User: How does this antibody Fv sit on its target, an HTH cro/C1-type domain-containing protein from Rhodobacterales?

Target: MKNAETSTNDKYPYAEIGRRLRVLRETTGMNKADYAAICGYNYTRYINWESGHRRMMPDDAIILCEKFGVTLDFIYRGIEAQLPHSLLIAMSSKPRDKATKMSNETPE

Starting design: VH: EVQLVESGGGLVQPGGSLKLSCAASGFTLSDYSVHWVRQASGKGLEWVGRINPKRKNFATAYAASMRGRLTISRDDSKNTAFLQMNSLKSDDTAMYYCVIRGFPPDTQWGQGTLVTVSS VL: DIVMTQSPLSLSVTPGEPASISCRSSQSFSKGNKIGALEWYLQKPGQSPQPLIYLVKARFSGVPDRFSGSGSGTDFTLKIIRVEAEDAGTYYCMQTATKPYTFGQGTRLEIK

Folding the sequences together gives this model.
Amino acid sequence: MKNAETSTNDKYPYAEIGRRLRVLRETTGMNKADYAAICGYNYTRYINWESGHRRMMPDDAIILCEKFGVTLDFIYRGIEAQLPHSLLIAMSSKPRDKATKMSNETPE
Amino acid sequence: EVQLVESGGGLVQPGGSLKLSCAASGFTLSDYSVHWVRQASGKGLEWVGRINPKRKNFATAYAASMRGRLTISRDDSKNTAFLQMNSLKSDDTAMYYCVIRGFPPDTQWGQGTLVTVSS
Amino acid sequence: DIVMTQSPLSLSVTPGEPASISCRSSQSFSKGNKIGALEWYLQKPGQSPQPLIYLVKARFSGVPDRFSGSGSGTDFTLKIIRVEAEDAGTYYCMQTATKPYTFGQGTRLEIK
Repeated sequence: MKNAETSTNDKYPYAEIGRRLRVLRETTGMNKADYAAICGYNYTRYINWESGHRRMMPDDAIILCEKFGVTLDFIYRGIEAQLPHSLLIAMSSKPRDKATKMSNETPE
Repeated sequence: EVQLVESGGGLVQPGGSLKLSCAASGFTLSDYSVHWVRQASGKGLEWVGRINPKRKNFATAYAASMRGRLTISRDDSKNTAFLQMNSLKSDDTAMYYCVIRGFPPDTQWGQGTLVTVSS
Repeated sequence: DIVMTQSPLSLSVTPGEPASISCRSSQSFSKGNKIGALEWYLQKPGQSPQPLIYLVKARFSGVPDRFSGSGSGTDFTLKIIRVEAEDAGTYYCMQTATKPYTFGQGTRLEIK
């Protein structure tokens, strides 16, 4: 009987990179399709990066550095020491549920 | 209290000079680029230039119409940026706004300072 | 310089009705880090401009979700689902793809 944890890890070897990509995207309030389009990414490639199935290449990661002031060390290694303070604040709040809820509320 | 306040506007004769200040309080200016945008009475907005933060080597950029007549500078130890204007013309009469820009979208406008260039 | 052209230049809308403002650029924003370099601002009467939208679609903090942005390439749109009296003012698009940054000429929104 195989460990389910082992099977899952084989599918998503870059999950920590993917998690940081997701947190960054969520600061914008955009879904994956809109975000990929705004960054100039192919949608299927982007969802594979965010899930951790594939690793984002440096040329693609540099686009995020230029747009958002993140670093390659943040994306690949999770190092936050050189990030702008306002970005650290935005990523540390969990606005995904709150922003989505506000966006979906009817004005009544 | 977070504030961005322009000062130094006023009445000046054509050919004269004026130095505007943009003072930040309640936050640290040093991580932000500082932009200047002007608006003539009843007209639209015109970007005139910006100065980058220290981590981007204080690089400046100016609108072509303003090149050679404007100098944007900053003193991060005083939390203040400046716009030096020379050889002023009557069509430079406008409200001048200081605008900070950071990452992620962290944009804030001051209330403006009026510059009037008239005989 | 990239010319940004807004239409209409003036718009009068009944409260609760939608509004749509178009912004077209003289050059495409379809390459590299220039993709999505479009912002929207509102200048209420007697006030400095306030930010609404960045990266074509993302709302600045505190901006109600009745404001939405869309578009790509050369054509961009700001929509207000249900206009409120406080939305009156002049709306500007701005490109940040190429220096100098340039604004559209503005769209004045009046509330009937």

Advisor: The structures and binding outcomes here are all computed, and none are measured. Numbering is sequential along each chain.

In CDR-H3, heavy-chain Phe103 rests against target Lys67, Phe68, Gly69 and Pro84, with a backbone hydrogen bond to Ser86. Heavy-chain Pro104 meets target Leu87.

In CDR-L1, light-chain Asn33 hydrogen-bonds to target Glu66, light-chain Ile35 touches target Ile38, and both make backbone hydrogen bonds to target Lys67. In CDR-L2, light-chain Leu55 and Val56 also cover target Ile38, with the leucine reaching target Phe68. Light-chain Lys57 forms a salt bridge with target Asp34, and light-chain Ala58 meets target Thr28.

This design is the first template, and any better variant replaces it.

User: Does light-chain G36Y tend to improve or spoil binding?

Advisor: It spoils predicted binding badly. This CDR-L1 glycine only grazes target Ile38, and with tyrosine the complex has no reliable pose. A ring may not fit, or the loop may need glycine's flexibility.

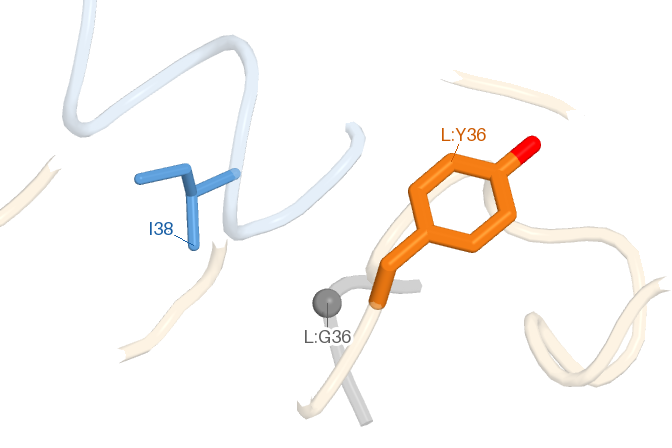
Light-chain G36Y beside target Ile38, with the old side chain gray, the new one orange and target residues blue. Each close-up shows one of several predicted models, with close polar atoms joined by dashes; the description keeps to bonds found in a majority of the models.

User: How would binding shift with light-chain I35W?

Advisor: It is predicted to weaken. Tryptophan keeps isoleucine's contacts and adds target Ala37, Cys39 and Gly40, but the pose moves and CDR-H3 loses its contacts with target Ser86 and Leu87. Extra bulk here seems to cost contact elsewhere.

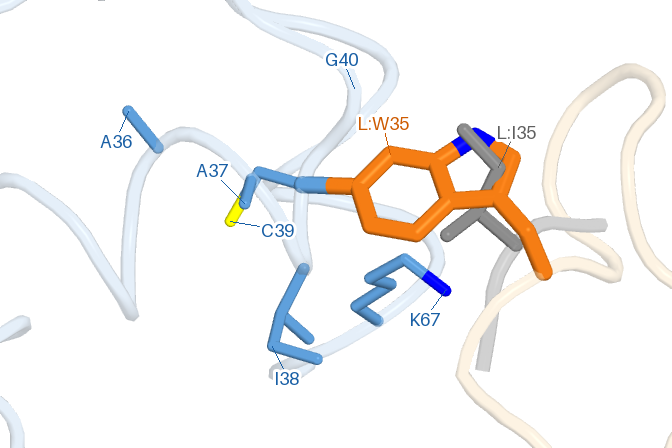
Light-chain I35W with target Ala37, Ile38, Cys39, Gly40 and Lys67.

User: Does light-chain L55V/R59H weaken or strengthen binding?

Advisor: It weakens modelled binding. Valine still reaches target Ile38 and Phe68, and neither residue at light-chain 59 makes lasting contact. The binder resettles, with heavy-chain Phe103 trading target Lys67 for Leu24 and Leu87. The two mutations' effects cannot be separated.

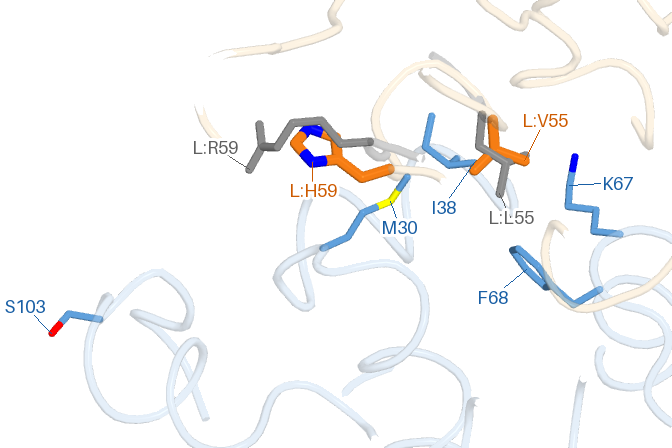
Light-chain L55V/R59H with target Met30, Ile38 and Phe68.

User: Does heavy-chain R55P with light-chain G32P make it bind better?

Advisor: Yes, predicted binding goes up, and this becomes the template. Heavy-chain 55, in CDR-H2, has no stable contact before or after. Light-chain Pro32 leans on target Ile63, where glycine had no hold. Proline may also stiffen either loop, but neither mutation can take sole credit.

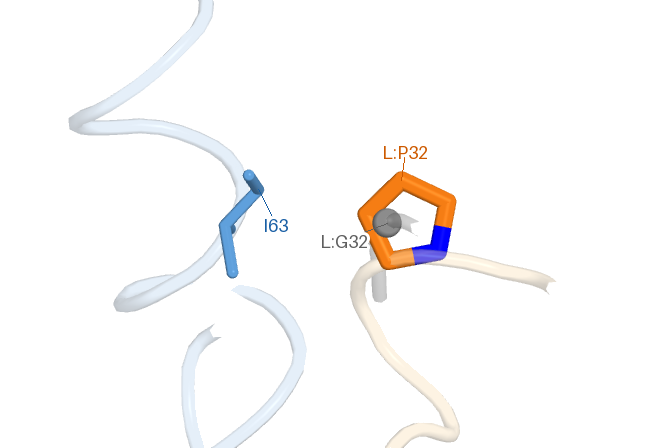
Light-chain G32P with target Ile63.

User: Is heavy-chain P105E likely to improve or spoil binding?

Advisor: It is predicted to spoil it badly. The CDR-H3 proline has no consistent contact, whereas glutamate forms a salt bridge with target Lys98. Meanwhile, heavy-chain Phe103 exchanges target Gly69 for Leu87. Proline's restraint on the loop may matter more than the new charge pair.

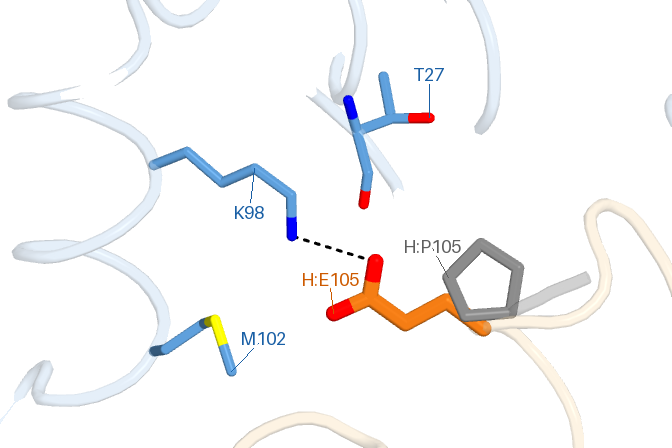
Heavy-chain P105E with target Thr27, Lys98 and Met102.

User: What would light-chain N33S do to binding?

Advisor: It is expected to strengthen it, and the template takes it on. In the outgoing template, asparagine only rests against target Glu66, without its starting hydrogen bonds. With serine, the pose adjusts and the bonds to target Glu66 and Lys67 return. The shorter polar side chain apparently fits better.

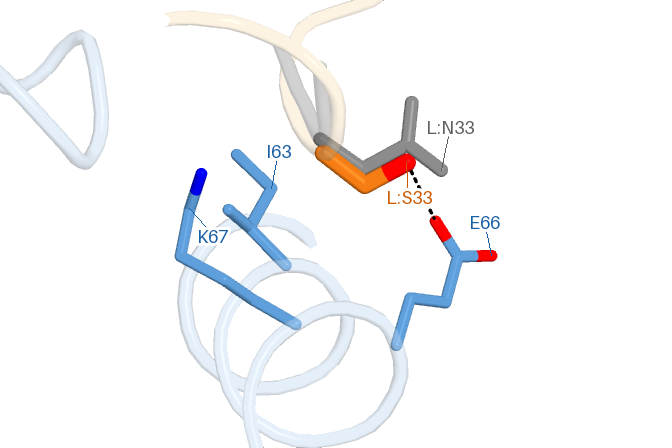
Light-chain N33S with target Ile63, Glu66 and Lys67.

User: On this template, does heavy-chain P105E weaken or strengthen binding?

Advisor: It weakens predicted binding. Proline still lacks a regular partner, while glutamate merely brushes target Lys98 in an altered pose. This again suggests that proline shapes the loop.

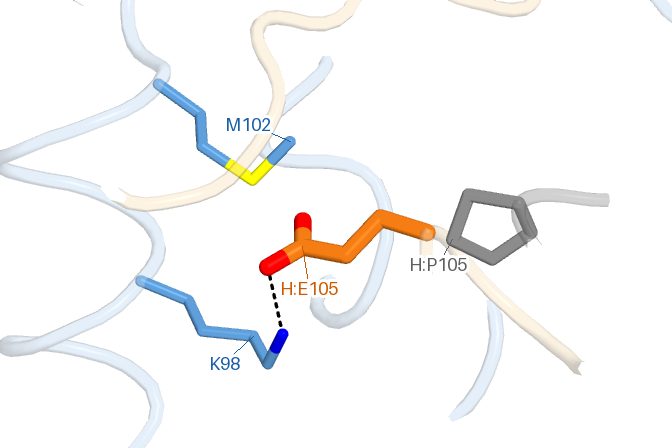
Heavy-chain P105E with target Lys98 and Met102.

User: Quick question: does heavy-chain L29F improve binding?

Advisor: Yes, computed binding rises, making this the template. Neither side chain at this CDR-H1 position steadily touches the target, but the pose changes. Heavy-chain Phe103 gains backbone hydrogen bonds to target Ser86 and Leu87, and heavy-chain Pro104 regains target Leu87. The larger side chain may position CDR-H3 indirectly through packing within the antibody.

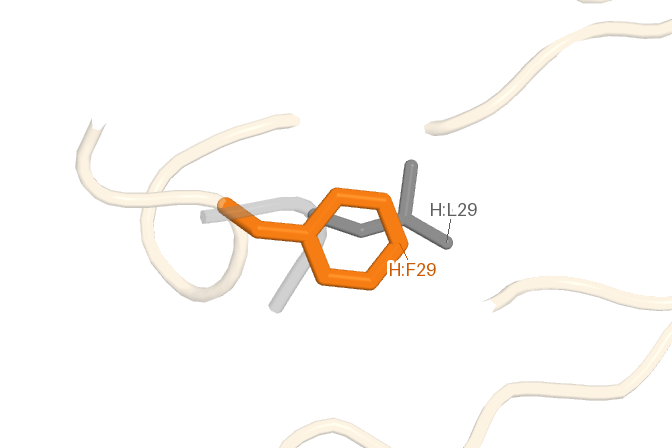
Heavy-chain L29F, with no target residue close enough to draw.

User: Does light-chain Y54F/L55V tend to improve or spoil binding?

Advisor: It spoils modelled binding severely. The framework tyrosine skims target Thr27 and Thr28, and phenylalanine skims only Thr28. Valine leaves target Ile38 and Phe68 for Met30. As the binder moves, heavy-chain Phe103 loses target Lys67, Gly69 and its bond to Leu87. Leucine's longer reach may help anchor this hydrophobic patch, though neither variant containing L55V isolates it.

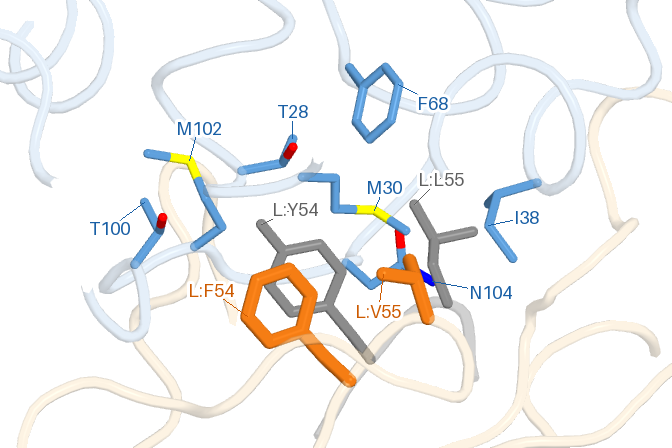
Light-chain Y54F/L55V with target Thr28, Met30, Ile38 and Phe68.

User: How would binding shift if the binder took on heavy-chain P104N?

Advisor: It is predicted to weaken. Proline lies against target Leu87 and Ala90, while asparagine instead meets target Phe68 and hydrogen-bonds to the Lys67 backbone. Heavy-chain Phe103 loses both backbone hydrogen bonds. A rigid, nonpolar ring seems better suited to that target helix.

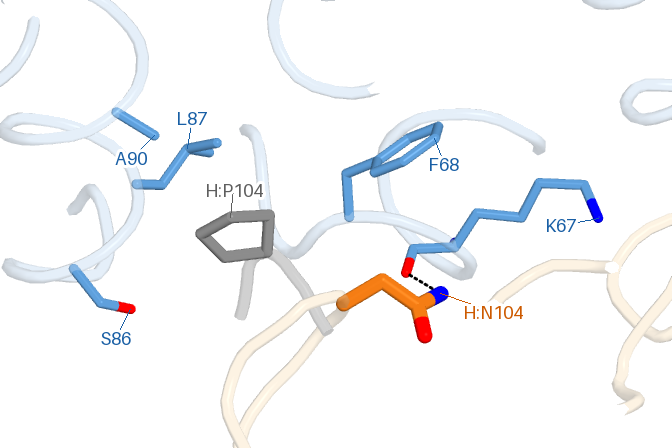
Heavy-chain P104N with target Lys67, Phe68, Leu87 and Ala90.

User: Does heavy-chain Y32Q with light-chain S33H weaken or strengthen binding?

Advisor: It weakens computed binding. Heavy-chain 32, in CDR-H1, grazes target Ser86 either way. Histidine touches target Glu66 but lacks serine's hydrogen bonds, and CDR-H3 loses its bonds to target Ser86 and Leu87. Histidine may be too large, though either mutation could contribute.

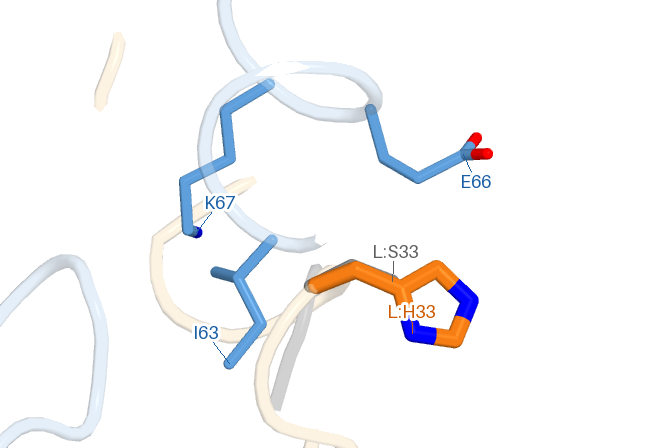
Light-chain S33H with target Ile63, Glu66 and Lys67.

User: Does light-chain K57S make it bind better?

Advisor: No, it is predicted to bind worse. Lysine lies along target Met30 and pairs with Asp34, whereas serine scarcely reaches Met30. Light-chain Val56 also slips off target Ile38. Both length and positive charge probably matter.

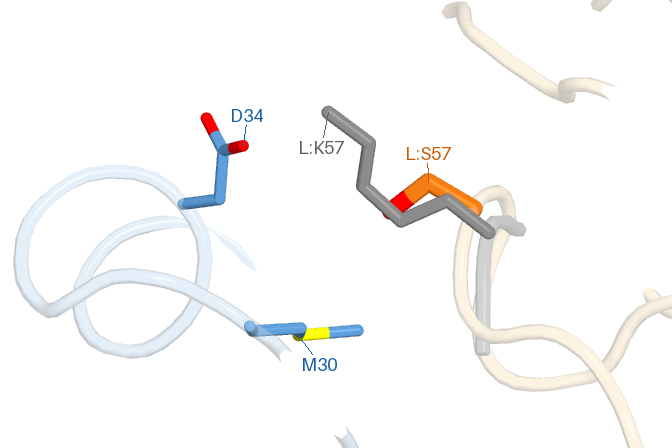
Light-chain K57S with target Met30 and Asp34.

User: Would heavy-chain D31I with light-chain I35V improve or spoil binding?

Advisor: It is expected to spoil it greatly. In CDR-H1, isoleucine settles on target Pro84, which aspartate only brushes, and valine preserves the light-chain contacts with target Ile38 and Lys67. Yet heavy-chain Phe103 loses target Lys67, Gly69 and its bond to Ser86. The mutated residues' own contacts do not explain the drop.

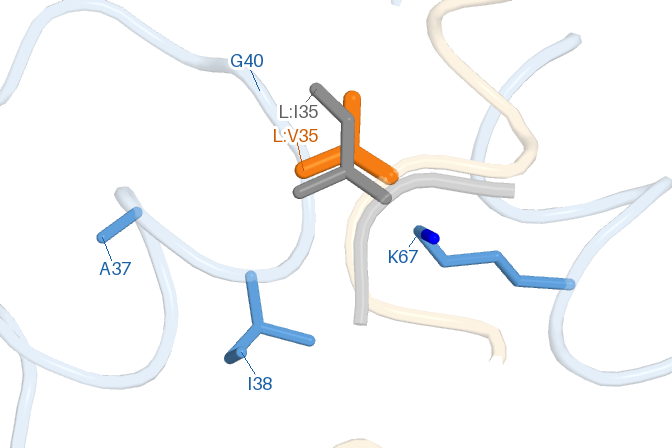
Light-chain I35V with target Ala37, Ile38, Gly40 and Lys67.

User: How would binding respond to light-chain S33K/I35R?

Advisor: The prediction is weaker binding. Arginine retains isoleucine's contacts and adds target Gly40. Lysine touches target Glu66 without forming a salt bridge, and serine's hydrogen bonds disappear. That loss is a plausible cause, but it is not isolated.

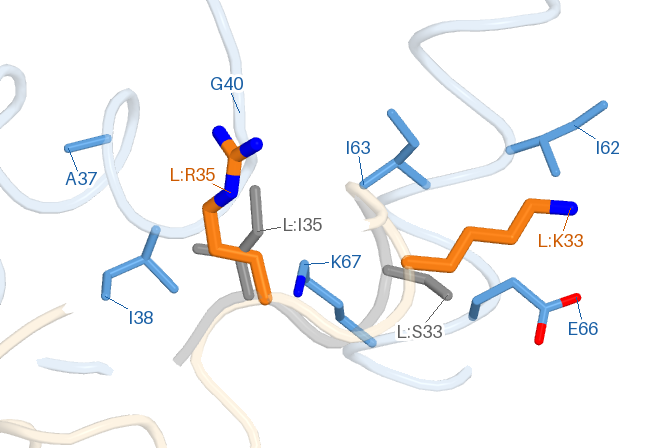
Light-chain S33K/I35R with target Ile38, Gly40, Glu66 and Lys67.

User: Does light-chain P32F weaken or strengthen binding?

Advisor: It weakens predicted binding. Proline sits against target Ile63, while phenylalanine finds no lasting partner. Proline's compact shape seems to count for more than hydrophobic bulk.

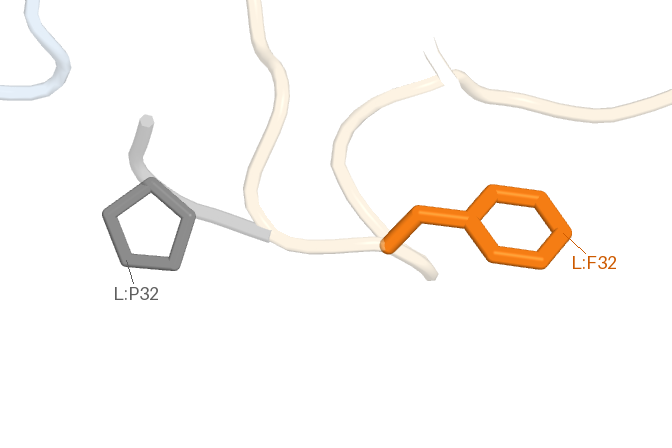
Light-chain P32F, with the old binder laid onto the new pose and no target residue close enough to draw.

User: Which design comes out best?

Advisor: The template carrying heavy-chain L29F/R55P and light-chain G32P/N33S. It is predicted to bind far better than the start, with a confidently modelled interface.

Final design: VH: EVQLVESGGGLVQPGGSLKLSCAASGFTFSDYSVHWVRQASGKGLEWVGRINPKPKNFATAYAASMRGRLTISRDDSKNTAFLQMNSLKSDDTAMYYCVIRGFPPDTQWGQGTLVTVSS VL: DIVMTQSPLSLSVTPGEPASISCRSSQSFSKPSKIGALEWYLQKPGQSPQPLIYLVKARFSGVPDRFSGSGSGTDFTLKIIRVEAEDAGTYYCMQTATKPYTFGQGTRLEIK

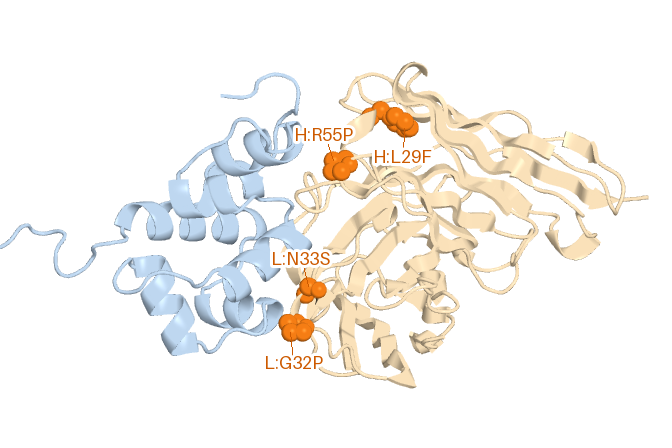
The final complex, with the target pale blue, the binder pale orange and side chains that differ from the start as orange spheres.

User: What does this target want from a binder?

Advisor: The predictions favor an aromatic heavy-chain Phe103 against target Lys67, Phe68 and Gly69, with its backbone bonded to Ser86 and Leu87. They favor prolines at heavy-chain 104, against target Leu87 and Ala90, and heavy-chain 105, which ends up against target Phe68. Heavy-chain Phe29 appears to help indirectly.

On the light chain, they favor compact Pro32 at target Ile63, small polar Ser33 at target Glu66, and long, positive Lys57 at target Asp34. Aliphatic light-chain Ile35, Leu55 and Val56 cover target Ile38.

They disfavor bulky replacements at light-chain 32, 33, 35 and 36, shortening light-chain Lys57, and swapping the CDR-H3 prolines for polar residues. New contacts tend not to pay when CDR-H3 loses its existing hold.